# Changes to a helical minibinder against a C39 peptidase domain

The binder covered a surface where a helix lay beside a set of strands, with exposed hydrophobic side chains in the middle and charged ones around the rim. This surface belonged to a cysteine peptidase family C39 domain-containing protein from Clostridium oceanicum; the sequence used may represent a single domain.

Target sequence: MEKNIRESLTNFIFIARINHVPLTEDQLDHDFALEGKDVGEKDILLISKKVGLKAKAVEFQYDELKDISSACLIETKDKKYTIVTAVNEEKVLYFDLEHQKISEISKENFLSMWSGKIILIKN

Starting binder, 90 residues: MSSLSSFSDKIEELAEKLQDILSELVDKVDEIKKNKKPKDVIEELKYKLKRIAINAEEKSGEEDRKVIKRIVRFADVNFDIIVDIAQENN

Predicted structure:
Amino acid sequence: MEKNIRESLTNFIFIARINHVPLTEDQLDHDFALEGKDVGEKDILLISKKVGLKAKAVEFQYDELKDISSACLIETKDKKYTIVTAVNEEKVLYFDLEHQKISEISKENFLSMWSGKIILIKN
Amino acid sequence: MSSLSSFSDKIEELAEKLQDILSELVDKVDEIKKNKKPKDVIEELKYKLKRIAINAEEKSGEEDRKVIKRIVRFADVNFDIIVDIAQENN
């Protein structure tokens, strides 16, 4: 894990880009006074509203993740935000943007780290 | 035994091919920063990514197709972000 990487902010910028809103860390640091800190739920919701994205924090069941669009952030129990690529009845597939690596984890291990909440983000 | 519970072999193969493209792009970041024919390098790698995506979608079954499209879209967006970061430091 590299120093100075704001994992949740990086994942949020990725989702914003998928929704055709190109953001940069420098712009967000300036406009929202992040001061090098990572983002939480409130930051993500506030930034989304300001840049023209529609964001909503909701509780989900695991089975509902199969049908969700690619434009969502999954909340971990330690209040970090990450992106899931796909789920099935046994495994979760995710894309590690920092290392350009596609990885699998079991449904059981995913459920142990997932808070049950997501942030839905759309244009 | 546990390998039978993973995503299909075609999804794993796609993931590896796309990771190879992204890794090659990262390795060429210095050339992109130095402006040494950066458009040719970027266009070549993006073309390879698109060919990999088309081939994977043509060979997939209906259920795998949604996952394949999602993987391709994530790789495509990640590609663009890497390019943008490399060019911002010029």

At the start, the binder's third helix laid F74, V77 and I81 across target F14, R17 and I18. Its first helix ran along the target strand bearing Q100, K101 and I102, while binder F7 reached from a loop to the patch around target A86 and L93.

Every effect below came from comparing predicted interfaces, so structures and outcomes alike were computed rather than measured. Each round changed the best design so far, called the parent.

## Round 1: R73I+N78Y+E88K

R73I+N78Y+E88K, all in the third helix, ranked far higher than the starting design and became the parent. Binder N78 had touched only target F95, whereas Y78 lay against F14, F95 and L97 and hydrogen-bonded to the D96 backbone. Binder K88 gained a salt bridge with target E25, despite the like charge of target R6 nearby, and R73I gave up a hydrogen bond to the target I18 backbone. Tyrosine plausibly suited a hydrophobic patch edged by backbone, but no change was tested alone.

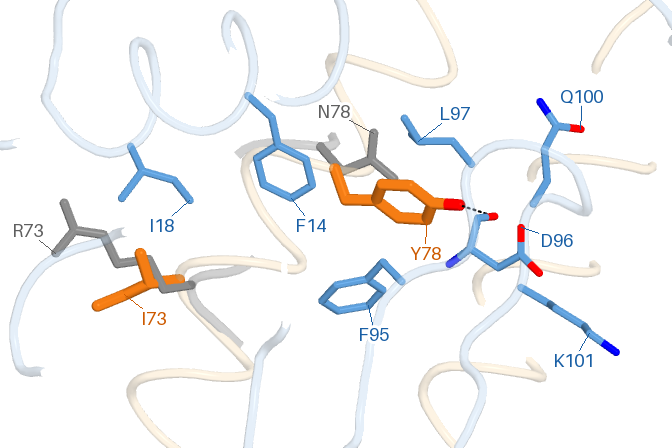
N78Y and R73I near target F14, I18, F95, D96 and L97, with old side chains gray, new ones orange and target residues blue. These views use one predicted model apiece and draw its polar contacts as dashes; a bond that most other predictions lack is treated as absent in the text.

## Round 2: L22F

L22F, in the first helix, was predicted to weaken binding and was dropped. The leucine had rested against target K101, while the phenylalanine met F95 and I102 instead. The rigid ring may have fitted less comfortably, even with hydrophobic partners.

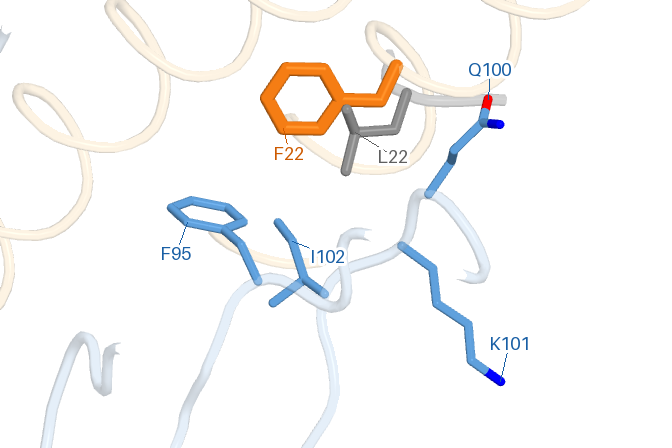
L22F beside target F95, Q100, K101 and I102.

## Round 3: V77M

V77M came out far behind in the prediction and was discarded. Binder V77 had nestled among target F14, R17 and I18, but with methionine the binder could not be placed reliably. A longer side chain may have lacked room where the two helices met.

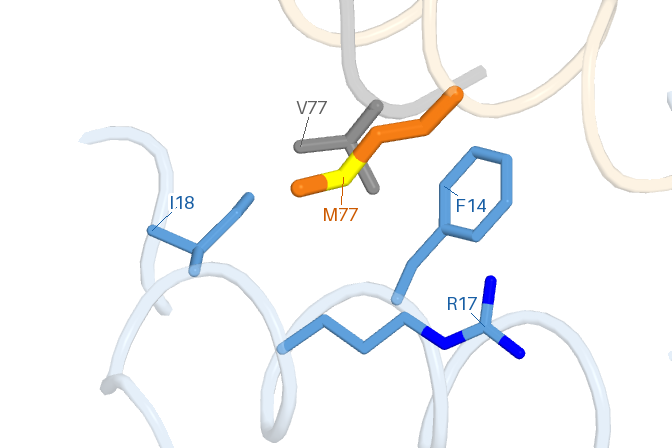
V77M with target F14, R17 and I18.

## Round 4: E12L+R70N+N89A

The predicted effect of E12L+R70N+N89A was strongly negative, so the parent stayed. In the first helix, E12L removed a like charge near target E104. In the third, N70 kept the arginine's hydrogen bond to the target T85 backbone and touched S70, while N89A lost contact with target K3. Binder L18, L22 and I71 also lost contacts, and this round alone could not apportion the loss.

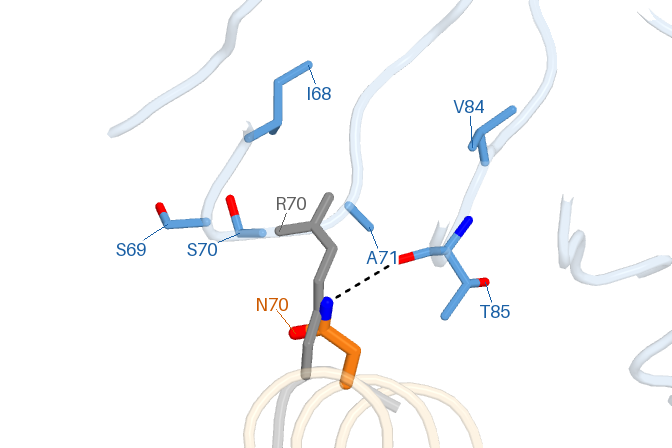
R70N near target S69, S70 and T85.

## Round 5: A15V+Q19N+Y78Q

A15V+Q19N+Y78Q underperformed in silico and was not kept. Binder V15 and N19, in the first helix, both settled against target I102. Binder Q78 still met target F14 and F95 and hydrogen-bonded to Q100, but lacked the tyrosine's contact with L97 and its bond to the D96 backbone. Losing the ring may have outweighed the additions.

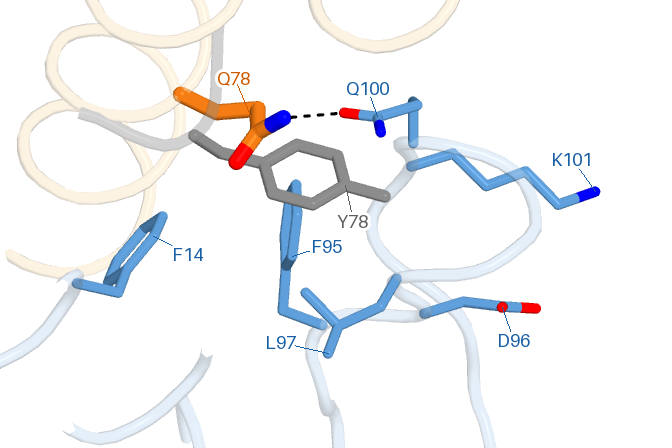
Y78Q among target F14, F95, D96, L97 and Q100.

## Round 6: S5T+A75I+D80E

With S5T+A75I+D80E, the design ranked far lower and was set aside. S5T lost a glancing loop contact with target E90. In the third helix, E80 gained a salt bridge with target R17, but I75 only grazed target F95, against which the alanine had sat closely. Binder R70 also lost its bond to the target T85 backbone. Extra bulk at position 75 might have shifted the helix, though that change was not isolated.

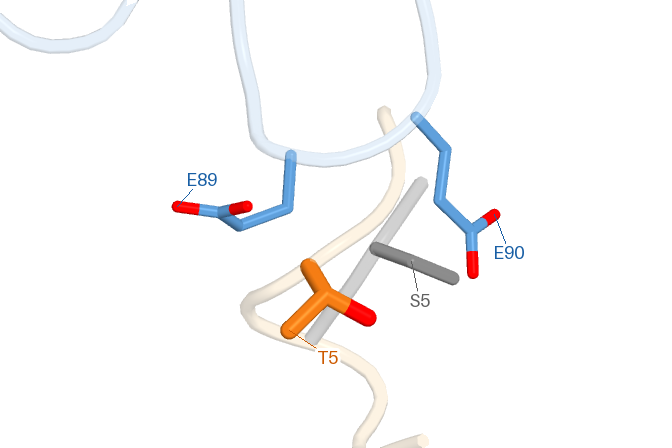
S5T beside target E89 and E90.

## Round 7: S5E

S5E ranked about level with the parent and was not adopted. Glutamate, like serine, only brushed target E90, suggesting that this loop position was too peripheral for the like charges to matter.

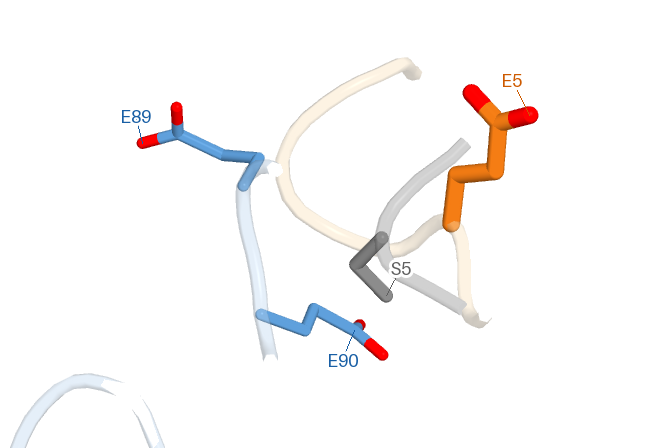
S5E next to target E89 and E90.

## Round 8: D84E

D84E was predicted to leave binding essentially unchanged, and the parent stood. Both acids formed a salt bridge from the third helix to target R17, so the pairing apparently tolerated either length. Binder Y78 gained contacts with target D96 and K101, while binder I81 lost touch with R17.

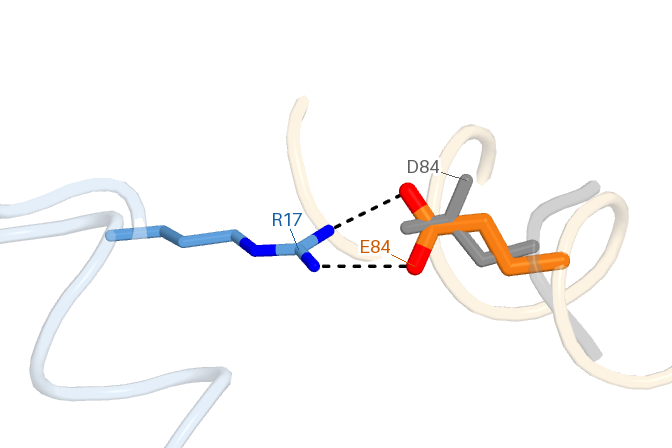
D84E with target R17.

## Round 9: V26I

V26I came out ahead in the prediction and was carried forward. Both side chains leaned from the first helix onto target Q100. Elsewhere, binder Y78 gained contact with target D96 and a hydrogen bond to the K101 backbone, while binder L18 left target I102. The extra carbon may have improved the fit at Q100; the Y78 gains were a doubtful explanation, having also appeared with D84E to no benefit.

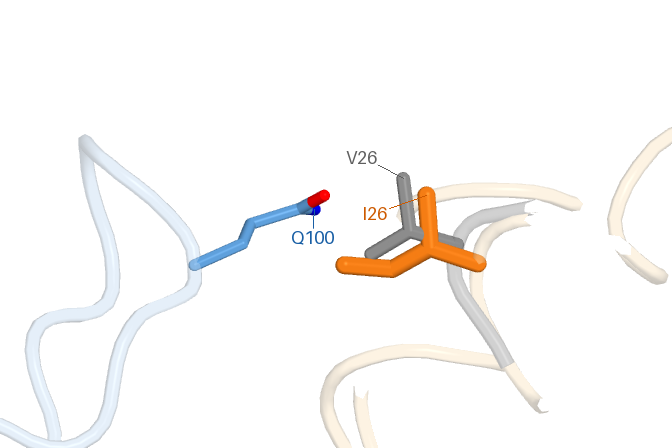
V26I beside target Q100.

## Round 10: E12D+A15L+N89T

The predicted effect of E12D+A15L+N89T was neutral, and the changes were not retained. Shortening binder E12 cost a salt bridge with target K91 and left the like charge near E104. Binder L15 reached target L93, and binder T89 skimmed target K3. Small gains and losses may have cancelled.

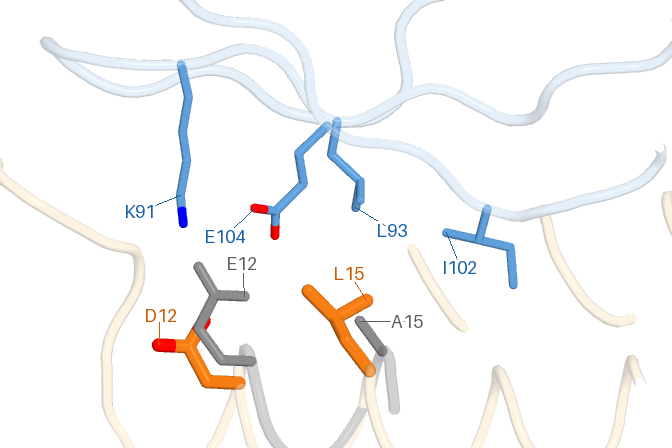
A15L and E12D near target K91, L93, I102 and E104.

## Round 11: Q19D+I81M+K88R

Q19D+I81M+K88R ranked lower, leaving the parent in place. Binder D19 touched target K101 but lost the glutamine's hydrogen bond to the I102 backbone. Binder R88 lacked the lysine's salt bridges with target E25 and D26, while binder M81 kept contact with target F14 and R17. The lost polar interactions were a plausible cause, though the changes were not separated.

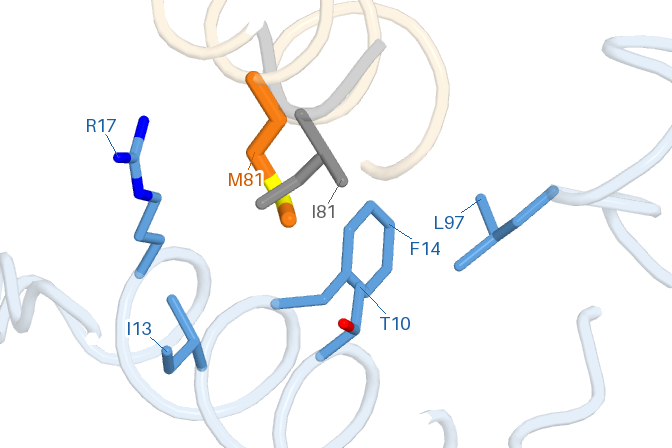
I81M among target T10, I13, F14, R17 and L97.

## Round 12: Y78N+D80H+I81Q

Y78N+D80H+I81Q underperformed heavily in silico and was rejected. In the parent's third helix, Y78 and I81 had together covered target F14, R17, F95 and L97, while D80 had no stable partner. The variant gave no dependable binding arrangement, so its contacts could not be read. Replacing two largely hydrophobic side chains with amides probably undermined the center of the interface.

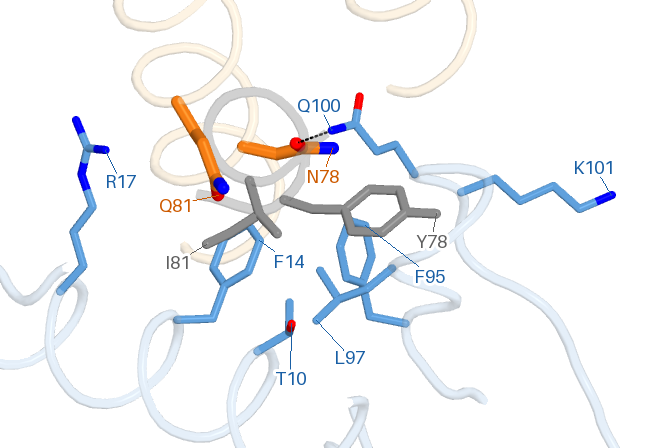
Y78N and I81Q with target F14, R17, F95 and L97.

## Round 13: R70N

On its own, R70N was predicted to weaken binding greatly and was dropped. The hydrogen bond to the target T85 backbone survived, so the local contacts did not explain the result. Farther away, binder F7 lost target V92, binder Q19 its bond to target I102, and binder L22 its contact with target K101. Other contacts formed, suggesting a shifted pose. R70N may therefore have contributed to the loss in round 4.

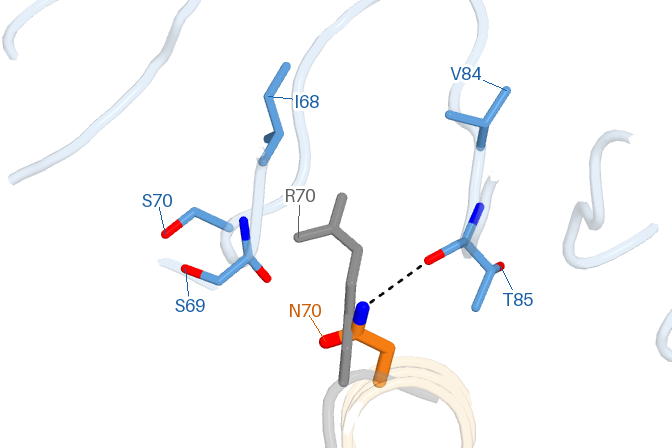
R70N alongside target I68, S69, S70, V84 and T85.

## Round 14: S5G

S5G came out roughly even in the prediction, and the parent was kept. With or without a side chain, this loop position made only faint contact with target N88 and E90, consistent with a minor role.

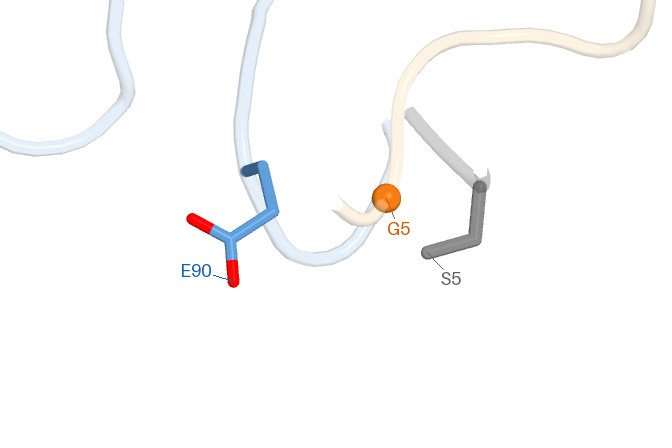
S5G near target E90.

## Round 15: E12K+I26T+D84W

E12K+I26T+D84W ranked far below the parent and was discarded. Binder K12 lost the salt bridge with target K91, and binder W84 exchanged the one with target R17 for contact with T24. Binder T26 hydrogen-bonded to target Q100 where isoleucine had rested against it. Because the K91 bridge had been lost without net cost in round 10, the changes at 26 and 84 seemed likelier causes, though neither was isolated.

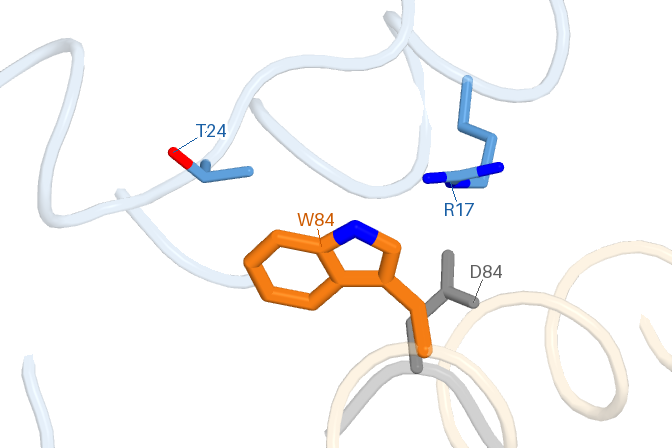
D84W near target R17 and T24, with the old binder laid onto the new pose.

## Round 16: F79V

F79V, in the third helix, outperformed the parent in silico and was kept. Neither side chain made lasting contact with the target. However, binder L18 regained target I102, and binder R70 added contact with target T85 and a hydrogen bond to the target K66 backbone, while binder Y78 sat less closely against target D96. The effect was presumably indirect, perhaps through the way the binder's helices settled together.

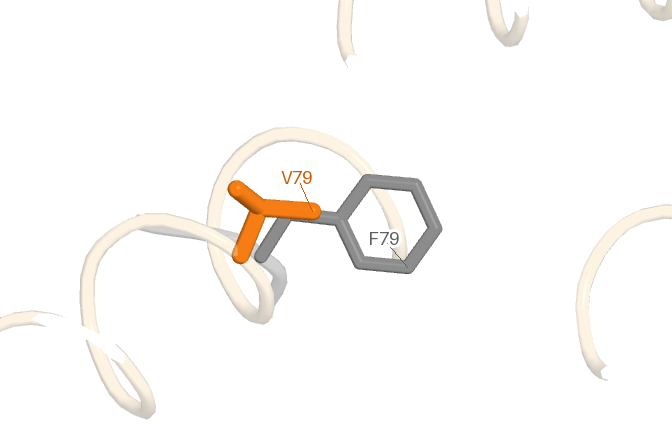
F79V on the binder, with no target residue close enough to be drawn.

## The design with V26I+R73I+N78Y+F79V+E88K

The best design combined the changes from rounds 1, 9 and 16. It ranked far higher than the start, and its interface was predicted with confidence.

Final binder: MSSLSSFSDKIEELAEKLQDILSELIDKVDEIKKNKKPKDVIEELKYKLKRIAINAEEKSGEEDRKVIKRIVIFADVYVDIIVDIAQKNN

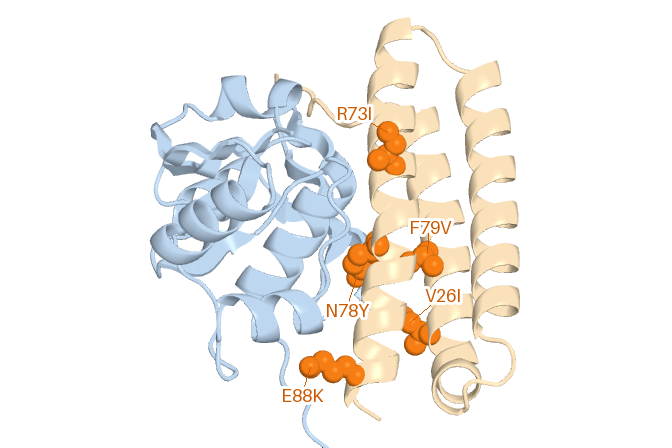
The whole final complex, with the target pale blue, the binder pale orange and side chains that differ from the start as orange spheres.

## What the predictions favored

The predictions favored a hydrophobic face on the binder's third helix, with F74, V77, Y78 and I81 covering the region of target F14, I18 and F95. Tyrosine at 78 offered both a ring and hydrogen bonds to the target backbone, and compact valine was strongly preferred to methionine at 77. Around this center, binder R70 bonded to the target backbone, either acid at 84 paired with target R17, and binder K88 paired with target E25.

On the first helix, the preferred side chains were leucine at 22 and isoleucine at 26, with Q19 hydrogen-bonding to the target strand. In the binder's loop, F7 held the patch around target A86 and L93, whereas position 5 accepted glutamate or glycine. Away from the interface, valine ranked above phenylalanine at 79.

The clearest changes to avoid were V77M and R70N, followed by L22F. Amides at 78 or 81, bulk at 75, aspartate at 19, threonine at 26 and tryptophan at 84 also appeared in lower-ranked designs, but only alongside other changes.